User: The target is chloramphenicol acetyltransferase from Desulfobacca acetoxidans: MRMFTEIFNRLYTNYLRTLGAQIGRNTSISYKTDILQAYRVTIGSRCIIYKEVSIYIGPRGSLRMGDQSHLAPYSYLLIENNILRLGNKVAVGPFCGFFCHSNYFSEPGIPFCDSYVDGNILIGSNIFIGAQCIILPDTHIEDNVIVGANSLVKGTLENGHLYAGIPVKKIKRII

The starting nanobody, numbered sequentially rather than by an antibody scheme, is: QVQLQESGGGLVQPGGSLRLSCAASGTDFSRDNLGWYRQAPGKERELVASIFSSDYKQYAESVEGRFTISRDNVKNTLYLQMNSLKPEDTAMYYCRDFVERSWGQGTQVTVSS

A model of the two together, with the target as the first chain:
């Protein structure tokens, strides 16, 4: 029932504030989210965090999200001890993964599960990220960028362009 | 307060080299993502090179193989080594800290015979 869901979301959002999260007015966080280290979370006003979004932050990490932004269902934010930042008016499609921390390879003789890479993900304002995108460590998305669905993102995406692909390529200027 | 100051620009002949520096105060570059941008007269500012906290580096296609971005975390300084310079590299060069969202004032590079 939509009315009960909105009540539970309001109660949960207030509960997160008691845990130390900084959450602006008129922001709704689904009670069906999984958020660790809420005191490391800052979310602006008029945002929506939809159901089944997971946000995992370590003791030295942070999530910052501006105003009028949303994370659509089933998005996965693995931040650990890194910075994930989204600006204002950021629309994130469902099933996106943001990996500030990942297994990787290093030296011979070290199993992949014991090898890690860490990097920040810094996203500007007026952004659209299509469904099922994977955002890798060491990503910087400037303002006014569109990322097409099913894209693999790393590095700097320049202001005012559409990017898409695996890995992303600059497709065309949009402003 | 974060302050970034570029230096090392100047006039150089085609084929020559320059090393740009960007000194920072008020922030710790070791955890920052950083970049060099340039703006030629009548053109938009464009990314030249980025270096990320993991030391992953990215270069614009026009400079790959000729320019090298690096940093010295002890001196809190970002560098851009510019080799095999061409007239089309002439521009004002800017240092940027992506985490602090700050810019330097710029240093002019002019490549002319």
């Amino acid at each position: 029932m939509r009315m009960f869901t909105e009540i539970f979301n309001r109660l949960y959002t207030n509960y997160l504030r008691t845990l130390g999260a900084q959450i602006g007015r008129n922001t709704s966080i689904s009670y069906k989210t999984d958020i660790l280290q809420a005191y490391r979370v800052t979310i602006g006003s008029r945002c929506i965090i939809y159901k089944e979004v997971s946000i995992y932050i370590g003791p030295r990490g942070s999530l910052r999200m501006g105003d009028q932004s949303h994370l659509a269902p089933y998005s996965y934010l693995l931040i650990e001890n890194n910075i994930l930042r989204l600006g204002n008016k950021v629309a994130v499609g469902p099933f996106c993964g943001f990996f500030c921390h990942s297994n990787y390879f290093s030296e011979p003789g070290i199993p992949f599960c014991d090898s890690y890479v860490d990097g920040n993900i810094l996203i500007g304002s007026n952004i659209f990220i299509g469904a099922q995108c994977i955002i890798l460590p060491d990503t910087h998305i400037e303002d006014n960028v569109i990322v097409g669905a099913n894209s693999l993102v790393k590095g700097t995406l320049e202001n005012g362009h559409l990017y898409a692909g695996i890995p992303v390529k600059k497709i065309k200027r949009i402003i | 307060q974060v302050q970034l100051q570029e230096s090392g620009g100047g006039l150089v002949q085609p084929g020559g080299s320059l090393r740009l520096s960007c000194a920072a105060s008020g922030t710790d570059f070791s955890r920052d993502n950083l970049g060099w941008y340039r703006q030629a007269p009548g053109k938009e500012r464009e990314l030249v090179a980025s270096i990320f906290s993991s030391d992953y580096k990215q270069y614009a296609e026009s400079v790959e193989g000729r320019f090298t971005i690096s940093r010295d975390n002890v001196k809190n300084t970002l560098y851009l080594q510019m080799n095999s310079l061409k007239p089309e590299d002439t521009a004002m060069y800017y240092c940027r800290d992506f985490v602090e969202r700050s810019w330097g004032q710029g240093t002019q590079v002019t490549v002319s015979s």

Reply: Every structure and binding outcome here is a computed prediction, with no assay behind it.

User: The first trial is N33R with F98Y. Binder Asn33 in CDR1 rests on target Leu122, while Phe98 in CDR3 lies against target His140 and hydrogen-bonds through its backbone to target Arg85. Do these mutations make a better binder?

Reply: No, a far worse one is predicted, with no reliable pose. The long arginine may crowd the interface, but neither mutation is tested alone.

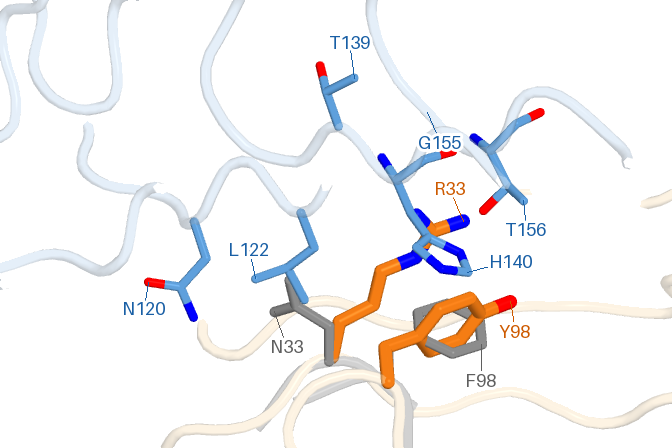
N33R and F98Y overlaid on the earlier pose near target Leu122 and His140, with old side chains gray, new ones orange and target residues blue. In every panel, a dashed line is a polar contact in that particular model; the description keeps to bonds found in a majority of the models.

User: Binder Ser53 in CDR2 only grazes the target around Asp118 and Asp138. Does S53L with F98Y strengthen binding?

Reply: Yes, predicted binding strengthens, and this becomes the working design. Leu53 remains peripheral and Tyr98 keeps the phenylalanine's interactions, so the contacts don't explain the gain. It does suggest that Arg33 was the earlier problem.

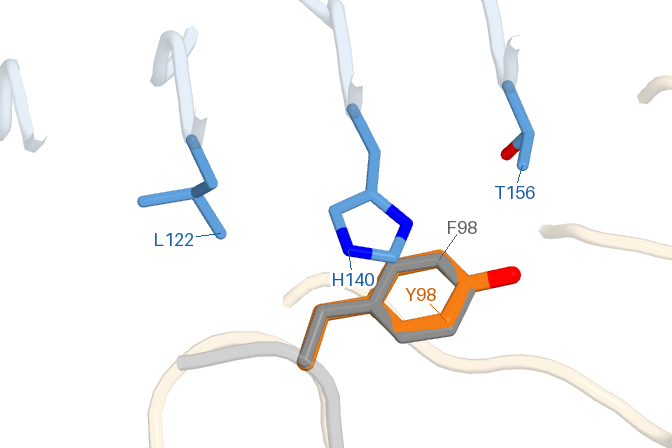
F98Y beside target Leu122, His140 and Thr156.

User: Binder Ser54 hydrogen-bonds to target Asp138, and Arg96 in CDR3 forms a salt bridge with target Glu142. Are S54E and R96P a gain-of-affinity pair?

Reply: No, predicted affinity falls sharply, and no clear pose emerges. Glutamate could repel Asp138, while proline removes the bridging charge and may distort the backbone.

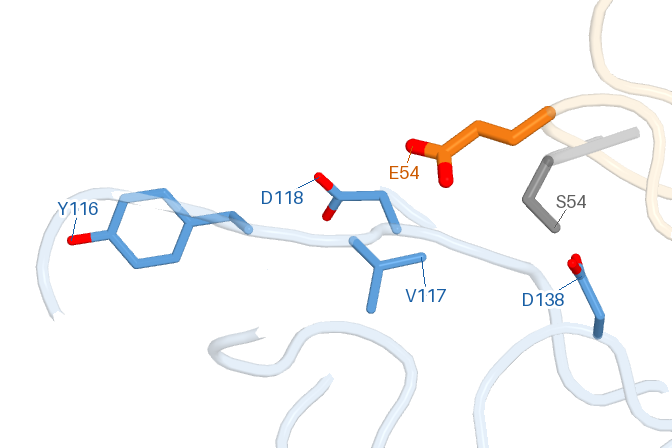
S54E overlaid on the earlier pose near target Asp118 and Asp138.

User: Binder Phe52 in CDR2 sits against target Asp138 and Gly155. Does F52Y with R96Y improve the binder?

Reply: No, it is predicted to be much worse, with an uncertain placement. The added hydroxyl at 52 may not fit, and Tyr96 cannot supply a positive charge for target Glu142.

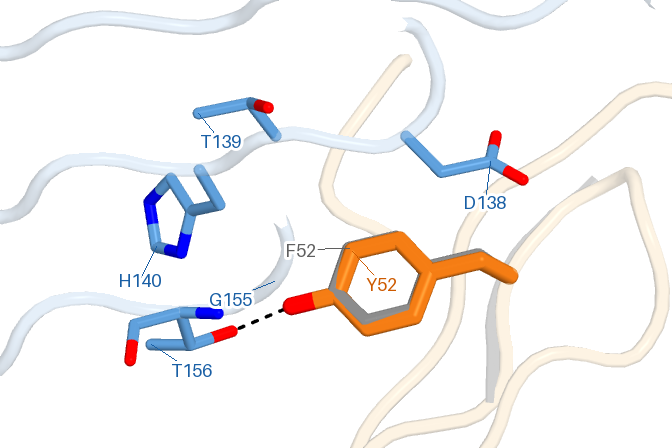
F52Y beside target Asp138, His140 and Gly155.

User: Do F52P and L53I, changing that same ring and its lightly touching neighbor, tighten the hold?

Reply: No, modelled binding is far weaker, without a settled pose. Proline probably sacrifices packing and bends CDR2, though isoleucine may contribute.

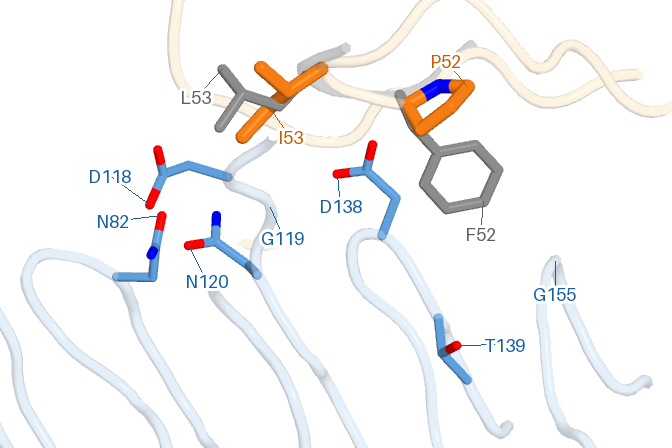
F52P and L53I near target Asp118, Asp138 and Gly155.

User: Binder Asn33 now only brushes target Asn120, Leu122 and Asp138. Does N33D, with F52M replacing the ring, raise affinity?

Reply: No, predicted affinity is about the same, so the working design stays. Asp33 hydrogen-bonds to Asn120 but sits near the like-charged Asp138, which Met52 still covers. Binder Arg96 loses its salt bridge, and binder Gln58 its packing on target Gly155. Gains and losses may cancel.

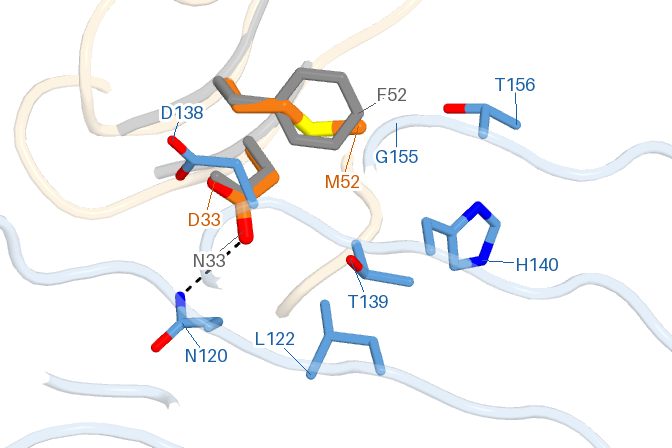
N33D and F52M near target Asn120 and Asp138.

User: Binder Arg101 in CDR3 lies against target Arg85, positive beside positive. Does R101E, with N33P at the lightly contacting CDR1 position, make a better binder?

Reply: Yes, the prediction improves, and both mutations join the working design. Glu101 forms a salt bridge with Arg85, while Pro33 hardly meets the target. Turning repulsion into attraction is the likeliest reason, although proline's share is unknown.

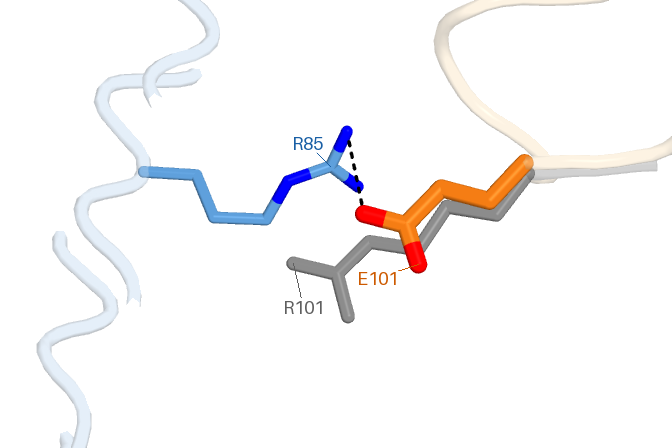
R101E beside target Arg85.

User: Binder Phe52 now also touches target His140. Gln58 in CDR2 rests on target Gly155 and Thr156, hydrogen-bonding to the latter's backbone. Do F52H and Q58Y strengthen binding?

Reply: No, computed binding weakens greatly. His52 hydrogen-bonds to target Asp138 and Thr156, and Tyr58 to target Glu158, but Gln58's bond disappears. In the framework, Glu44 loses its salt bridge to target Arg173 and Leu47 its backbone bond to Glu158. The new bonds apparently cannot repay the disturbed fit.

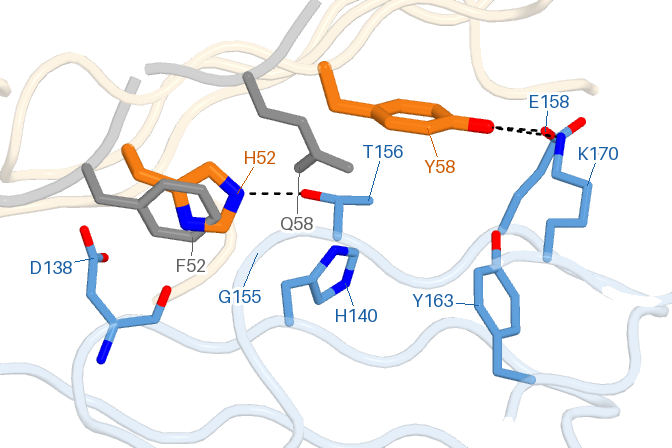
F52H and Q58Y near target Asp138, Thr156 and Glu158.

User: Neither Leu34 in CDR1 nor Asp55 in CDR2 touches the target consistently. Are L34F and D55G a gain-of-affinity pair?

Reply: Yes, predicted affinity improves, and both are carried forward. Neither new residue makes a lasting contact, but binder Gln58 gains a hydrogen bond to target Thr156. The effect may be indirect, through loop shape or the removal of negative charge.

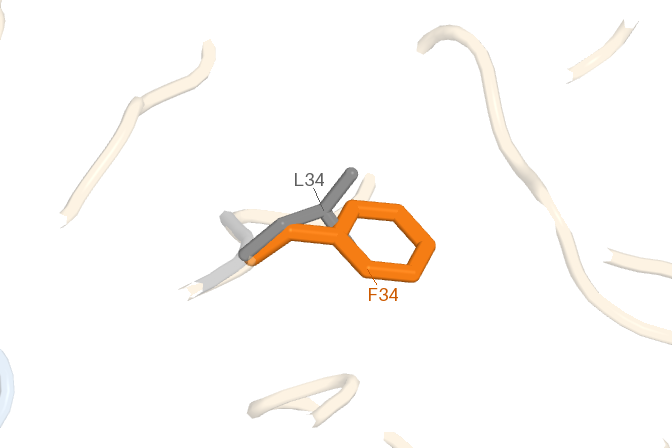
L34F, with no target residue close enough to draw.

User: Binder Arg31 in CDR1 skims target Asn81, Asn82 and Asn120. Does R31K, with Q58K replacing that partner of Thr156, improve the binder?

Reply: No, it is predicted to be far worse. Lys31 brushes only Asn120. Lys58 keeps the bond to Thr156's backbone but loses the side-chain bond and the packing, suggesting that glutamine fits this loop more closely.

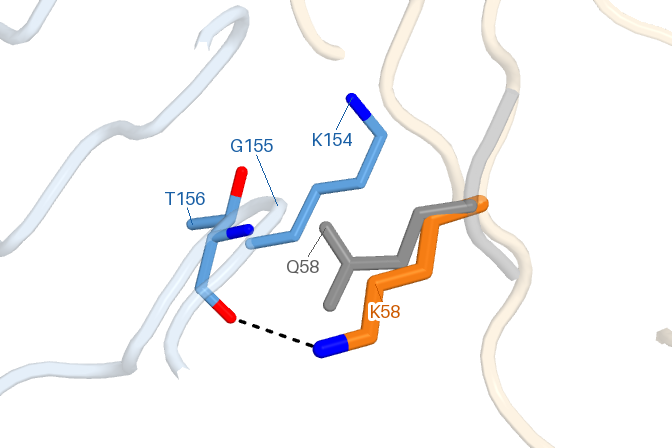
Q58K beside target Lys154, Gly155 and Thr156.

User: Binder Ser50 in CDR2 also hydrogen-bonds to target Thr156, and Tyr98 leans on target His140. Do S50R and Y98I strengthen the hold?

Reply: No, expected binding is much weaker, with no dependable pose. Arginine may be too large for the serine's space, and isoleucine gives up aromatic packing.

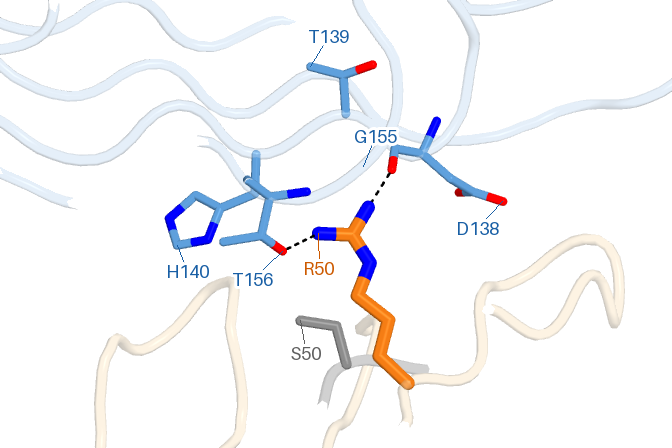
S50R near target His140 and Thr156.

User: Binder Pro33 grazes target Asn120 and Leu122, and Phe52 covers target Asp138, His140 and Gly155. Do P33T and F52E increase affinity?

Reply: No, predicted affinity drops steeply. Thr33 gains a hydrogen bond to His140, but Glu52 puts negative charge beside Asp138, which loses its bonds to binder Ser54. Repulsion is a plausible cause.

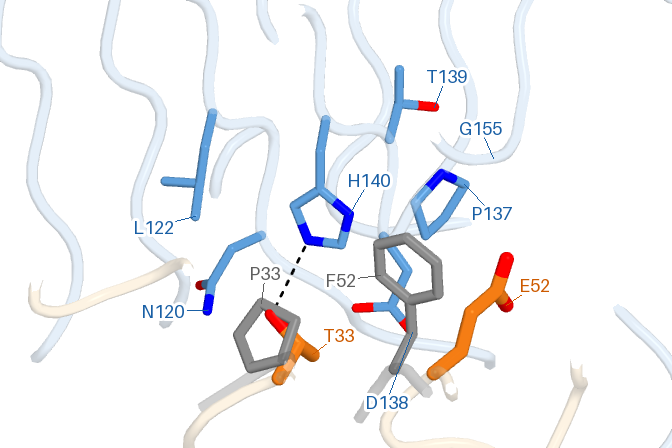
P33T and F52E near target Asp138 and His140.

User: Binder Ser54 holds target Asp138 through both backbone and side chain, and Glu101 pairs with target Arg85. Do S54G and E101R make a better binder?

Reply: No, a worse one is predicted. Gly54 scarcely reaches Asp138, and Arg101 again puts like charges together. Either could account for the decline.

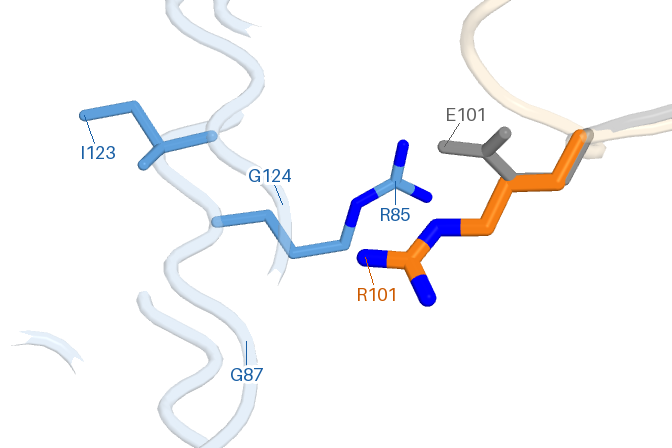
E101R beside target Arg85.

User: Binder Val99 in CDR3 bonds through its backbone to target Arg85. Does V99L, with S54D at the serine holding Asp138, strengthen binding?

Reply: No, modelled binding is far weaker, and the pose is unresolved. As with S54E, an acid facing target Asp138 is the suspect, though neither trial isolates it.

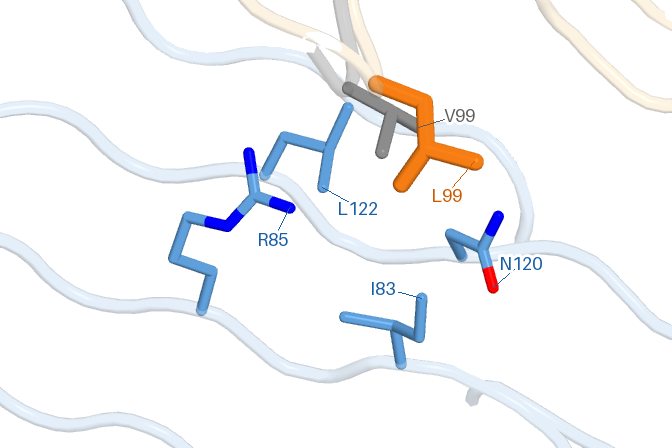
V99L near target Ile83, Arg85 and Leu122.

User: Are Q58E and Y98L, at the contacts with target Thr156 and His140, a gain-of-affinity pair?

Reply: No, they reduce predicted affinity. Both new residues keep the old contacts, but framework Tyr37 loses packing on target Glu142, and framework Leu47 loses hold of target Glu158. The binder may shift subtly, but the cause is unclear.

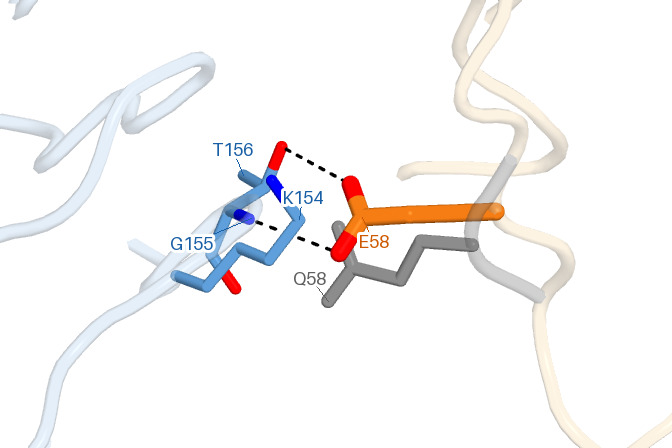
Q58E beside target Gly155 and Thr156.

User: Does Y98L improve the binder when paired with E101R, which replaces the salt-bridge partner of target Arg85?

Reply: No, the prediction is far worse. Leu98 still touches target His140, while Arg101 leaves Arg85 to pair with target Asp143. That bridge seems a poor exchange for the original one and the aromatic ring.

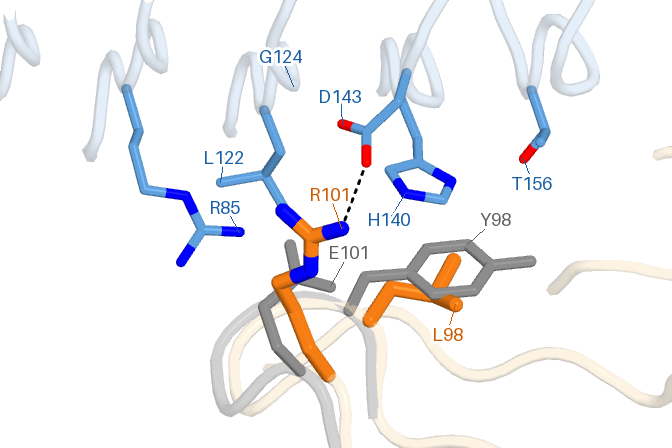
Y98L and E101R near target Arg85, His140 and Asp143.

User: Binder Phe52 and Gln58 both press on target Gly155. Do F52A and Q58L tighten the hold?

Reply: No, computed binding is much weaker, with no convincing placement. Alanine probably leaves a gap, and leucine's side chain cannot hydrogen-bond to target Thr156.

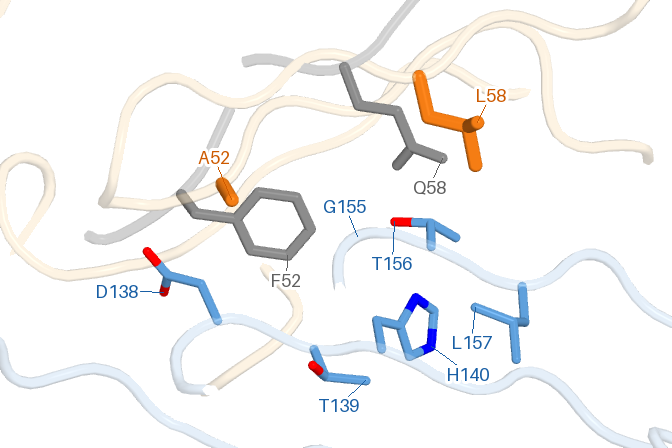
F52A and Q58L near target Asp138, Gly155 and Thr156.

User: Do S50T and F52H, changing the serine on target Thr156 and the ring on target Asp138, raise affinity?

Reply: No, predicted affinity falls greatly, and no trustworthy pose appears. Threonine's extra methyl may crowd the site, and histidine may be too polar to replace phenylalanine.

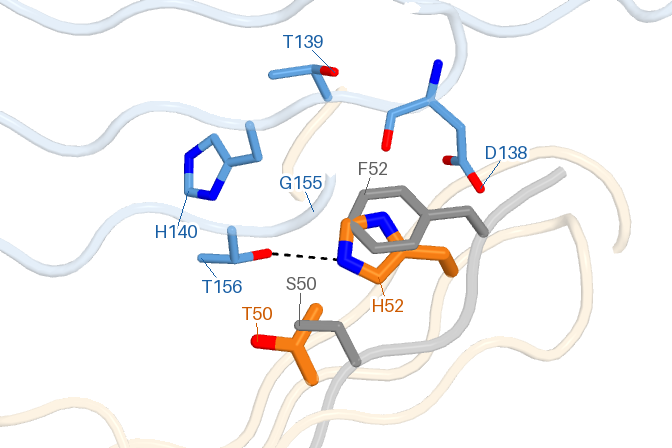
S50T and F52H near target Asp138 and Thr156.

User: Which design is best overall?

Reply: The working design carrying N33P, L34F, S53L, D55G, F98Y and R101E is predicted to bind far better than the start, with a confidently modelled interface: QVQLQESGGGLVQPGGSLRLSCAASGTDFSRDPFGWYRQAPGKERELVASIFLSGYKQYAESVEGRFTISRDNVKNTLYLQMNSLKPEDTAMYYCRDYVEESWGQGTQVTVSS

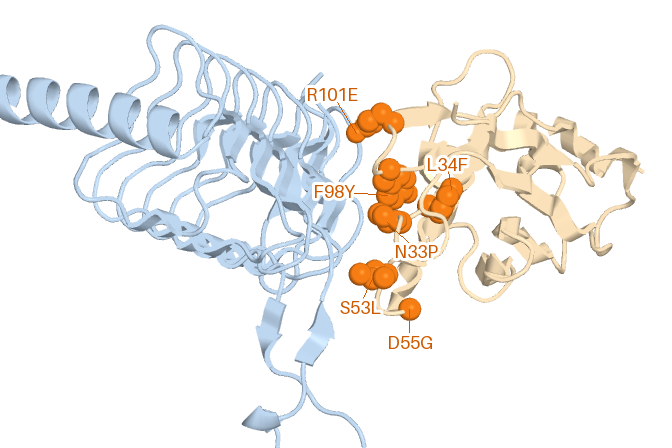
The final complex, with the target pale blue, the binder pale orange and side chains that differ from the start as orange spheres.

User: What does this target want from a binder?

Reply: The predictions favor a CDR2 fitted to the target around Asp138 and Thr156, with small hydrogen-bonding serines at 50 and 54, hydrophobic phenylalanine at 52 and glutamine at 58. In CDR3 they favor an aromatic residue at 98 against target His140 and an acid at 101 facing target Arg85, which the backbone at 98 and 99 also holds. Binder Tyr37 and Arg96 meet target Glu142, while framework Glu44 and Leu47 reach target Arg173 and Glu158, respectively.

They disfavor acids at 52 or 54, arginine at 33, 50 or 101, and small or polar replacements for Phe52, where only methionine appears tolerated. Because the mutations come in pairs, each single-position preference remains an inference.